Student: The target is an NAD(P)-binding domain-containing protein from sordariomyceta: MKIIVAGSTGFVATEVIRQALSIPTITSVVALARRTTAVPQNMGPSADASKLKSVVCDDFENYTETVKKELVGADACLWLIAVTFSNVKTMPFEDVRKICLDYTLKGMETMAQLPRDSASNPLRFIYTSGHGAQRDQSQKPWIQGDYTLMRGKTESLILEFAKNSNGAVEACVTKPGIIDAPGRTGPVMKVLGSVGRAIIGLPILDVSEIAATLLQQAVNGIEKDTLLHEDLVRIGQTALATKKVGQ

The starting binder is a nanobody: QVQLVESGGGLVQAGGSLRLSCAASGNIFDIYVVGWYRQTPGSQRELVATIAYFGGKPAGNTNYVDSVKGRFTISGDNAKNTVYLQMSSLKPEDTAVYYCNLVLFGDFVGDEDEYWGQGTQVTVSS

Folding the sequences together gives this model.
């Protein structure tokens, strides 16, 4: 199968690509970003880097015919493009909304219209949101309220597009807690360390777990339209444990 | 911007009790940690206790520095957006300015925002 990884230069996307290149059923990975996507380091012996193609997209509101040609025949899209919580205040909110909401819906709409080999198989559009997104627009949270409501509206619009697509698109919104990777730290984590993280009991999942979940849902089918933190951990740990059989 | 308002400090005799409050002025983010720190003149701020929240509710997970275990209890009141530090069996060495700290967690570790209150004085006389 052919997959698209949109937003392919981030650390979640890097882990997604690293795992994808070792999955036999995935024969093509299109890394879609504003800049060239490098082949991940430290890949296992079964990884096939020849499956990866870097596609540079200069404008996620206007797809060129050259870019569209590279996206044709994709079975799934893993959409990772967003402005992170810490970056919201580094730019005007209009630009935050454009990157998070407008790019996502334009990308989904564009990919839904591309030629497909089989009309019976929907495009699986798997969106990585966040725990802070709020679909209920009736009450504005006091902290980061515009961001929170915009992210939640994006989730609702993705699901609404898929529902109204006449089976052209099947969507999944993923809502992870706090995603961790080796070497990452922050003010509370610096004070408390790895022991403190376990004692606090924050909803933390490893980048390998979220990546495994996204790929499992792309390859095996979407379980439900919204996967919460606990769903993502369950699916991801099961997928990773299956690969470790025969240690 | 989040505003944190500490209250409940004051003068108390050794062996006495105080209850500090940290009130936030609105709905807080989905995942955050509230902490109490204390500082004496000429020293660095010391972590005293933390309580974690997710889903906008106390997660029930608390942490304490060893010197206050069994004497101090951190708790939250969801309806008031308020976190408490119940201090019992107070000792003169507990004399300090107590600060409320709030850490908001974004999408990944290291994607955090931090806020401090102005502090409240606790003085424990012998």
């Amino acid at each position: 199968m052919k997959i698209i990884v949109a937003g392919s230069t981030g650390f979640v996307a890097t882990e997604v690509i690293r795992q994808a290149l070792s999955i036999p059923t995935i024969t093509s990975v299109v890394a879609l970003a504003r800049r060239t996507t490098a082949v991940p380091q430290n890949m296992g012996p079964s990884a096939d880097a020849s499956k990866l193609k870097s596609v540079v997209c200069d404008d996620f509101e206007n797809y060129t015919e050259t870019v569209k040609k590279e996206l044709v025949g994709a079975d799934a899209c893993l959409w990772l493009i967003a402005v992170t919580f810490s970056n919201v205040k580094t730019m005007p909110f209009e630009d935050v909304r454009k990157i998070c909401l407008d790019y996502t819906l334009k990308g989904m709409e564009t990919m839904a219209q591309l030629p497909r080999d089989s009309a019976s198989n929907p495009l699986r559009f798997i969106y990585t949101s966040g725990h802070g997104a709020q679909r209920d627009q009736s009450q504005k949270p006091w902290i980061q309220g515009d961001y929170t409501l915009m992210r939640g509206k994006t989730e609702s619009l993705i699901l609404e597009f898929a529902k109204n697509s006449n089976g052209a698109v099947e969507a999944c919104v993923t809502k992870p807690g706090i995603i961790d990777a080796p070497g990452r730290t922050g003010p509370v984590m610096k004070v408390l360390g790895s022991v403190g993280r376990a004692i606090i009991g924050l909803p933390i999942l490893d980048v390998s777990e979220i990546a495994a979940t996204l790929l499992q849902q792309a390859v095996n089918g979407i379980e439900k339209d919204t996967l919460l933190h606990e769903d993502l951990v369950r699916i991801g740990q099961t997928a990773l444990a299956t690969k470790k059989v025969g240690q | 911007q989040v505003q944190l308002v500490e209250s409940g400090g004051g003068l108390v005799q050794a062996g006495g009790s105080l209850r500090l409050s940290c009130a936030a002025s609105g709905n807080i983010f989905d995942i955050y940690v509230v902490g109490w720190y204390r500082q004496t003149p000429g020293s660095q701020r010391e972590l005293v206790a933390t309580i974690a929240y997710f889903g906008g509710k106390p997660a029930g997970n608390t942490n304490y520095v060893d010197s206050v275990k069994g004497r101090f209890t951190i708790s939250g009141d969801n309806a008031k957006n308020t976190v408490y530090l119940q201090m019992s069996s107070l000792k003169p060495e507990d004399t300090a300015v107590y600060y409320c700290n709030l850490v908001l967690f974004g999408d990944f570790v290291g994607d955090e925002d931090e806020y401090w209150g102005q502090g409240t004085q606790v003085t424990v006389s012998s």

Where do they meet?

Tutor: Binder CDR3 pairs its backbone with target strand residue I179 and lays side chains against target F11, I178 and L202. CDR1 gathers around target H131. Numbering is sequential along each chain rather than by an antibody scheme. All structures and outcomes here are computed predictions, untested by experiment.

Student: What does G26R+F105G+V109S do? Binder G26 grazes target W142, F105 rests on target I178, M189 and L202, and V109 lies against target D180 and R184.

Tutor: The modelled interaction gets much weaker, and no reliable pose emerges. Stripping hydrophobic side chains from CDR3 is a plausible cause, though the arginine may contribute.

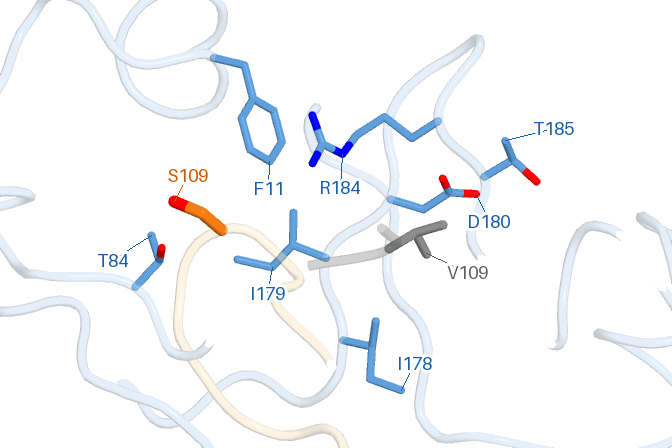
Binder V109S near target I179, D180 and R184, with the old side chain gray, the new one orange and target residues blue. Each close-up shows one of several predicted models, with close polar atoms joined by dashes; only those that persist from model to model count as bonds in the text.

Student: And F29Y+L104Y+G110V? Binder F29 and L104 share target F85, while G110 brushes target T185 and G186.

Tutor: A large predicted loss against the start. The binder cannot be placed with confidence, so it is only a guess that the added hydroxyls or valine fit poorly.

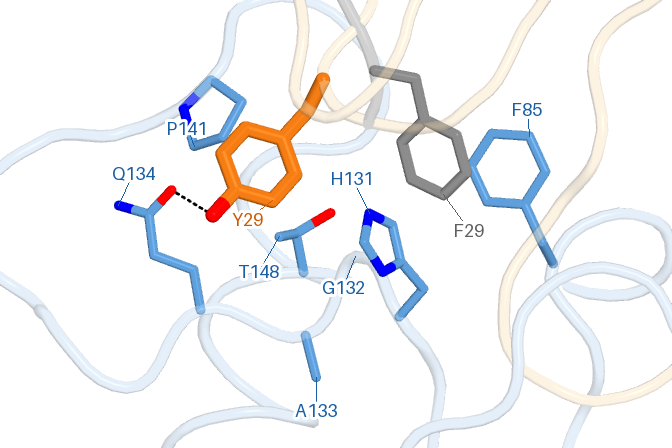
Binder F29Y beside target F85, H131 and G132.

Student: Binder I31 touches target H131, G177, I178 and P203, and V109 pairs with target I179. What about I31F+V109F?

Tutor: This mutant is expected to be a much weaker binder. Its pose is uncertain, but either ring might be too bulky for a place that holds a smaller aliphatic group.

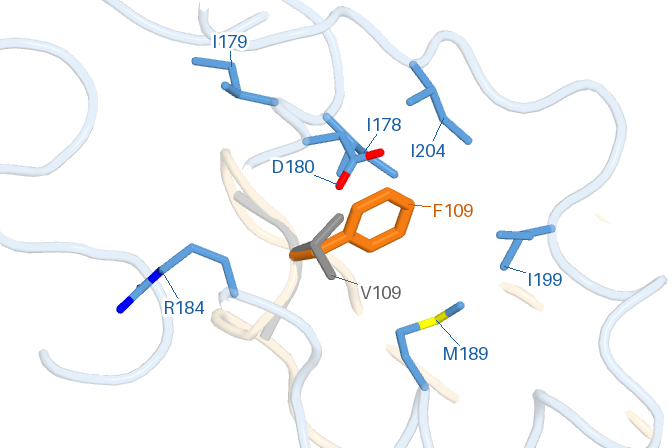
Binder V109F among target I178, D180 and M189.

Student: I31H+G106Q changes that isoleucine again, along with the glycine whose backbone hydrogen-bonds to target H131. How does it fare?

Tutor: The predicted loss is large, with no dependable structure. Both mutations put sizeable polar groups near target H131, where room may be limited.

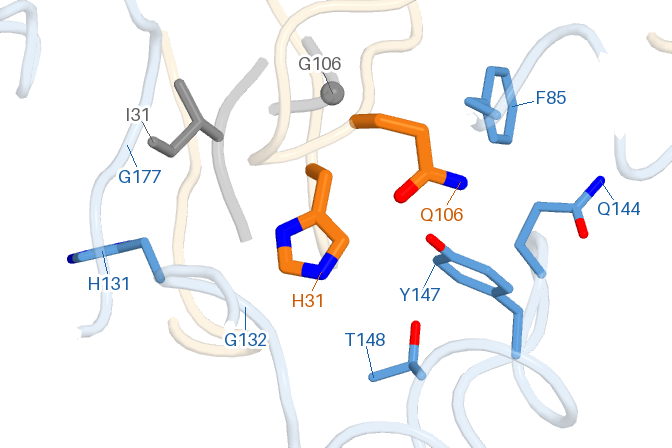
Binder I31H+G106Q near target F85, H131 and G177.

Student: What of I31N+D107E? Binder I31 sits by target H131, and D107 meets target I179 backbone to backbone.

Tutor: The modelled interaction weakens. Binder E107 adds a salt bridge to target R151 and hydrogen bonds to target Y147 and the F85 backbone, but N31 has no stable partner and the pose shifts. Lost CDR1 packing may outweigh the new polar bonds.

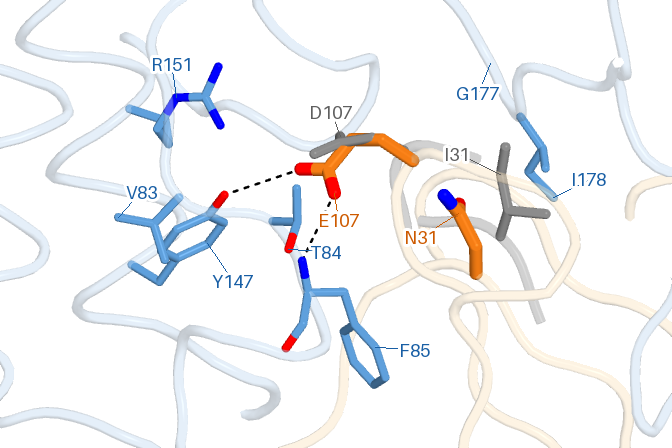
Binder I31N+D107E with target F85, Y147, R151 and I178.

Student: How about F105W+V109Y, where binder F105 covers target I178, M189 and L202, and V109 contacts target D180 and R184?

Tutor: Predicted binding falls sharply. Binder W105 adds target V188, and Y109 reaches target I178, M189 and I204 but loses the backbone hydrogen bond to target R184. These contacts don't readily explain so large a drop.

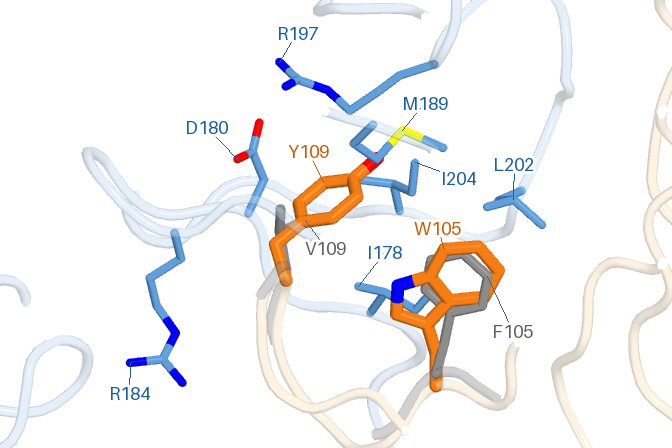
Binder F105W+V109Y against target I178, M189, L202 and I204.

Student: And F54Y+G106V? Binder F54 leans on target P203, and G106 bonds to target H131.

Tutor: A far weaker binder is expected, and its placement is unresolved. Valine may restrict a backbone shape that glycine allows, although the tyrosine's effect cannot be separated.

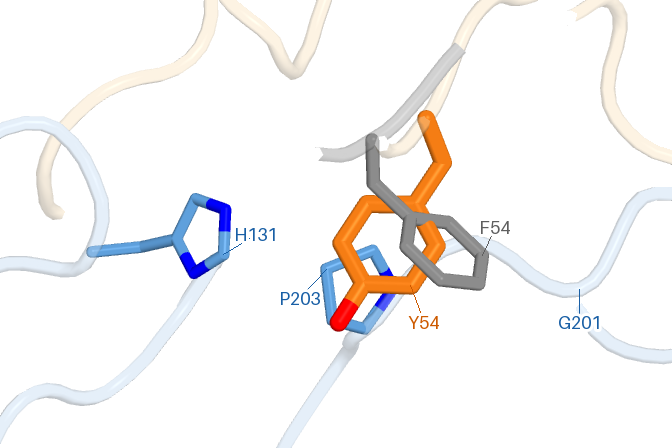
Binder F54Y beside target H131, G201 and P203.

Student: G106Y+V109Y alters residues whose backbones bond to target H131 and I179, respectively. What happens?

Tutor: It brings a large predicted loss and no trustworthy pose. Big rings could disturb how CDR3 meets the target strand. The starting nanobody remains the best design so far.

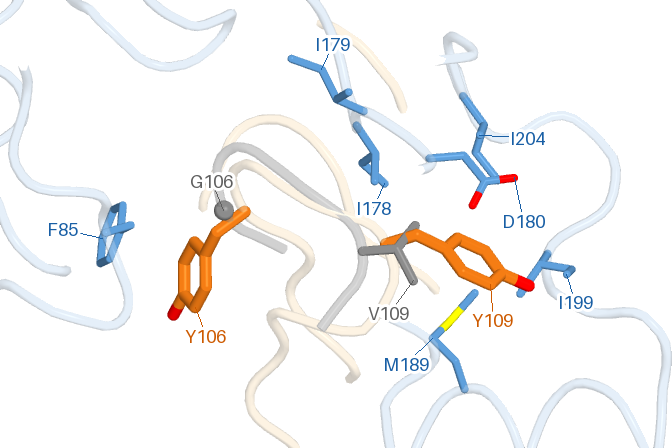
Binder G106Y+V109Y near target F85, I178 and I179.

Student: What about D107W+V109I? Both original residues pair with the backbone of target I179.

Tutor: The modelled interaction gets stronger, making this the best design so far, and both mutations carry forward. The pairing survives, while binder W107 gains target T84 and I109 adds target I178 and M189. Binder A52 also meets target L202. Extra nonpolar packing around an intact backbone pairing probably helps, but neither mutation can take sole credit.

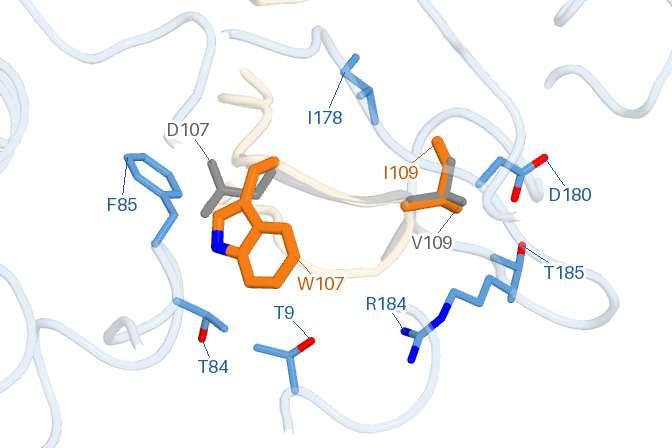
Binder D107W+V109I with target T84, I178 and R184.

Student: In that design, binder I31 touches target H131, I178 and P203, and A52 touches target L202. What does I31N+A52G do?

Tutor: It is expected to bind much more weakly. Binder N31 only skims target H131, G52 has no lasting contact, and G106 loses its bond to target H131. Both mutations remove nonpolar surface that this patch seems to favor.

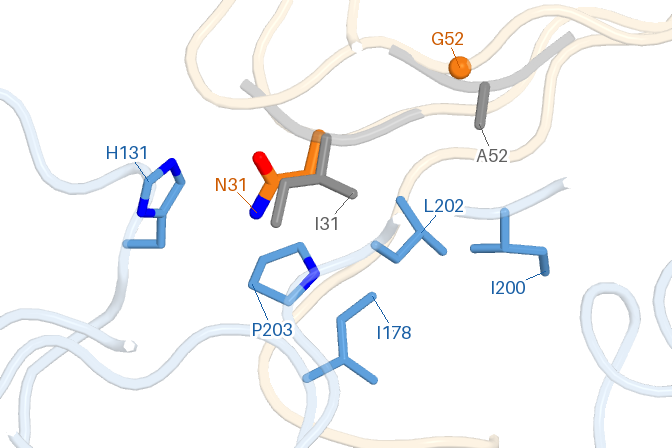
Binder I31N+A52G near target H131, L202 and P203.

Student: And I31Y+W107E+I109F? Binder I31 and I109 share target I178, while W107 rests on target T84.

Tutor: The predicted loss is large, and the pose is too uncertain to read. Crowding by the new rings and removal of the tryptophan's packing are both possible reasons.

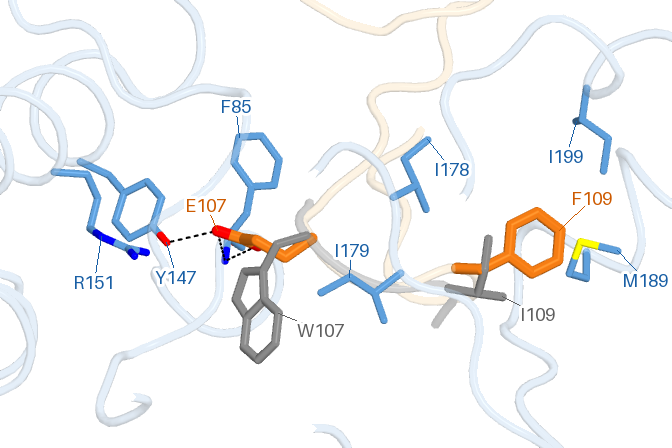
Binder W107E+I109F among target R151, I178 and M189.

Student: What about D30N+V103L+I109L? Binder D30 hydrogen-bonds to target H131, V103 touches target V188, and I109 contacts target I178, D180, R184 and M189.

Tutor: This is a predicted gain, and all three mutations join the best design so far. Binder N30 lies against target F85 and H131, L103 just reaches target V195, and L109 picks up target V188 while keeping the strand pairing. Binder N27 gains a hydrogen bond to target Q139, and F29 trades target F85 and H131 for Q134. A resettled CDR1 may help, though no mutation is isolated.

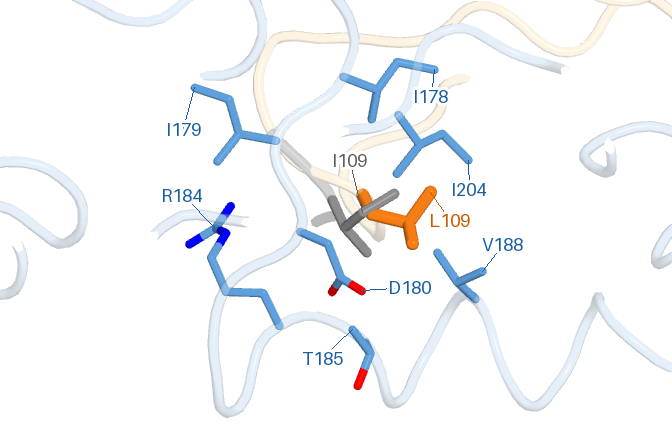
Binder I109L beside target I178, D180 and V188.

Student: From there, what does F29P+L109G+G110L do? Binder F29 contacts target G132, Q134 and P141, L109 covers target I178, D180 and V188, and G110 grazes target R184.

Tutor: The modelled interaction becomes far weaker. Binder P29 loses target Q134, and G109 retains only its backbone pairing. Binder L110 meets target R184 and V188, apparently too little to replace the missing side chains.

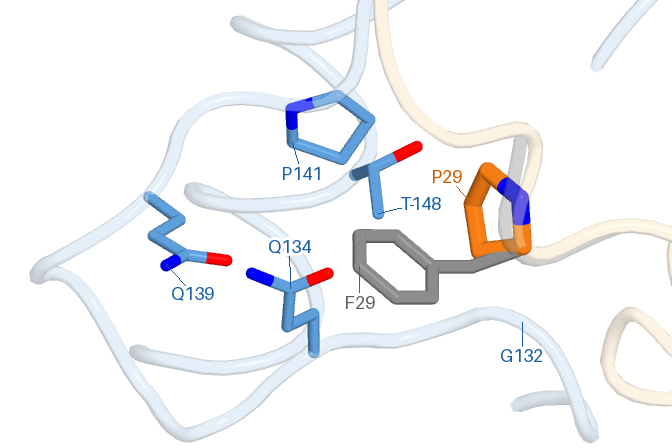
Binder F29P near target G132, Q134 and P141.

Student: And T50R+D111Y+D113V? Binder T50 touches target A198, D111 forms a salt bridge with target R184, and D113 brushes target F85.

Tutor: A much weaker binder is predicted. The pose moves, with binder R50 bonding to the backbone of target L192 and V113 making no steady contact. Binder Y111 hydrogen-bonds to target R184, but the charge pairing is gone. That loss or the displacement could be responsible.

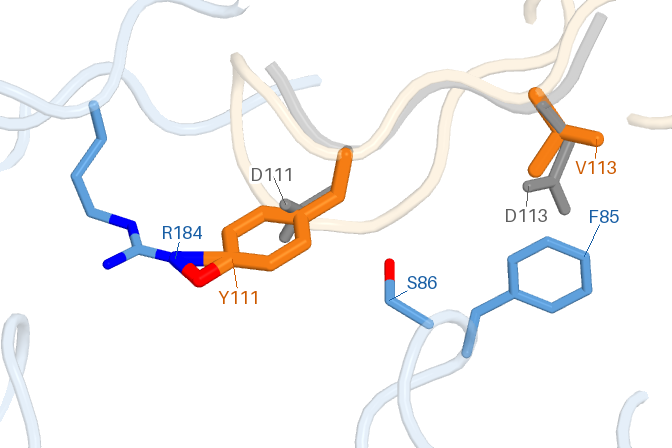
Binder D111Y+D113V with target F85, S86 and R184.

Student: How does N30G+G106S fare? Binder N30 lies on target F85 and H131, and G106 bonds to that same histidine.

Tutor: Modelled binding gets weaker. Binder G30 hardly reaches target H131, while S106 now touches target F85 and bonds to the backbone of target S86. A looser hold around the histidine may be the cost.

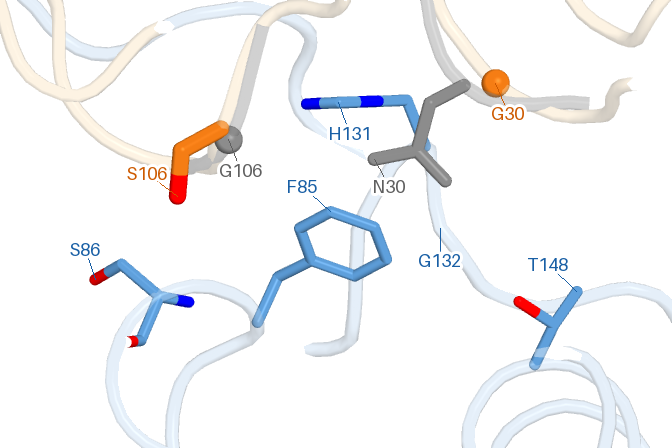
Binder N30G+G106S near target F85, S86 and H131.

Student: What about G26V+N30D? Binder G26 lightly contacts target W142, and N30 spans target F85 and H131.

Tutor: The result is a predicted loss. Binder V26 settles on target W142 and I143, but binder V2 and A24 lose that tryptophan, N27 loses target Q139, and D30 keeps only target H131. The valine may displace its neighbors, or the restored charge may fit less well.

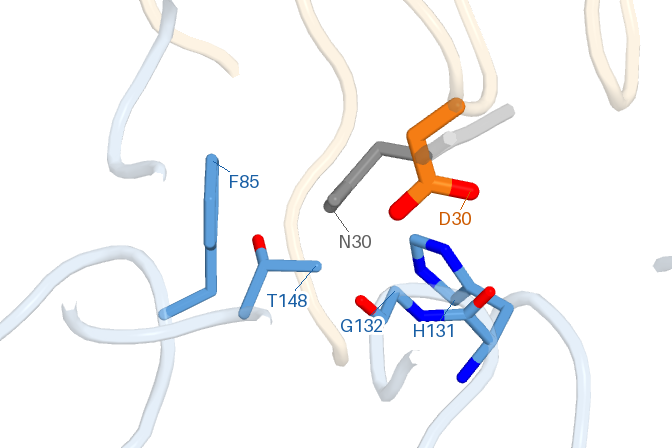
Binder N30D beside target F85 and H131.

Student: And F54R+F108I+D111Q? Binder F54 touches target H131 and P203, F108 nestles among target F11, V12, I179 and R184, and D111 pairs with target R184.

Tutor: The modelled interaction weakens greatly, leaving no credible pose. Losing aromatic packing and a salt bridge together could account for it, in unknown shares.

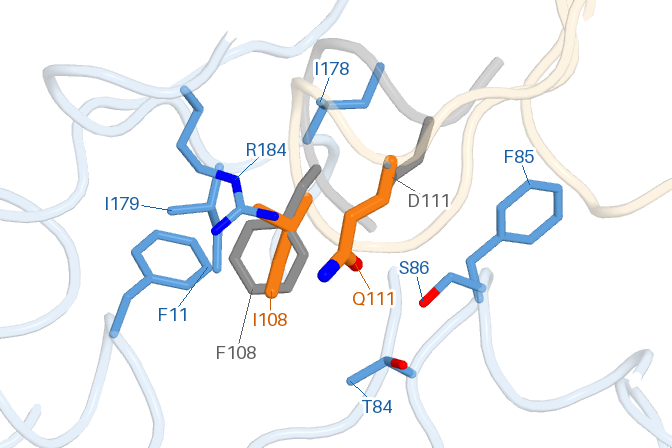
Binder F108I+D111Q near target F11, S86 and R184.

Student: Which design comes out best overall?

Tutor: The one carrying D30N+V103L+D107W+V109L. It has a confidently modelled interface and is expected to be a much stronger binder than the start: QVQLVESGGGLVQAGGSLRLSCAASGNIFNIYVVGWYRQTPGSQRELVATIAYFGGKPAGNTNYVDSVKGRFTISGDNAKNTVYLQMSSLKPEDTAVYYCNLLLFGWFLGDEDEYWGQGTQVTVSS

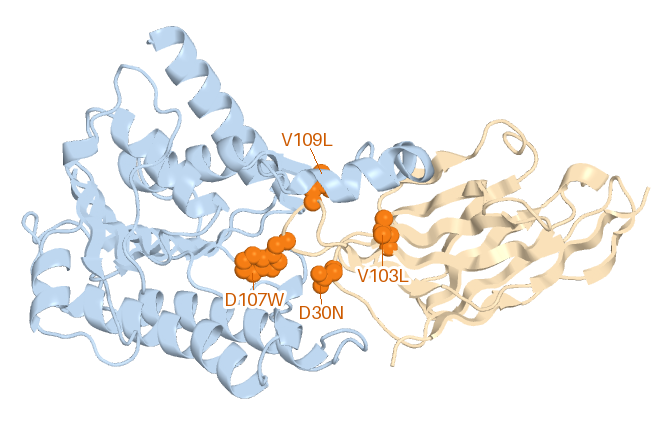
The final complex, with the target pale blue, the binder pale orange and side chains that differ from the start as orange spheres.

Student: So what does this target want from a binder?

Tutor: The predictions favor a CDR3 that pairs its backbone with target I179 and surrounds that pairing with hydrophobic side chains. That means binder F105 on target I178 and L202, W107 on target T84 and F85, F108 on target F11 and V12, and leucine or isoleucine at binder position 109. Around target H131, they favor neutral N30, aliphatic I31 and flexible G106 in the binder. They also favor keeping the rings of binder F29 and F54, and acidic D111 opposite target R184.

Mutants with an aromatic or tiny residue at binder position 109 all show predicted losses, as do all those replacing I31 or G106, so those are the changes to avoid. New hydrogen bonds do not reliably repay lost packing. Because every mutant combines mutations, these preferences for individual positions remain inferences.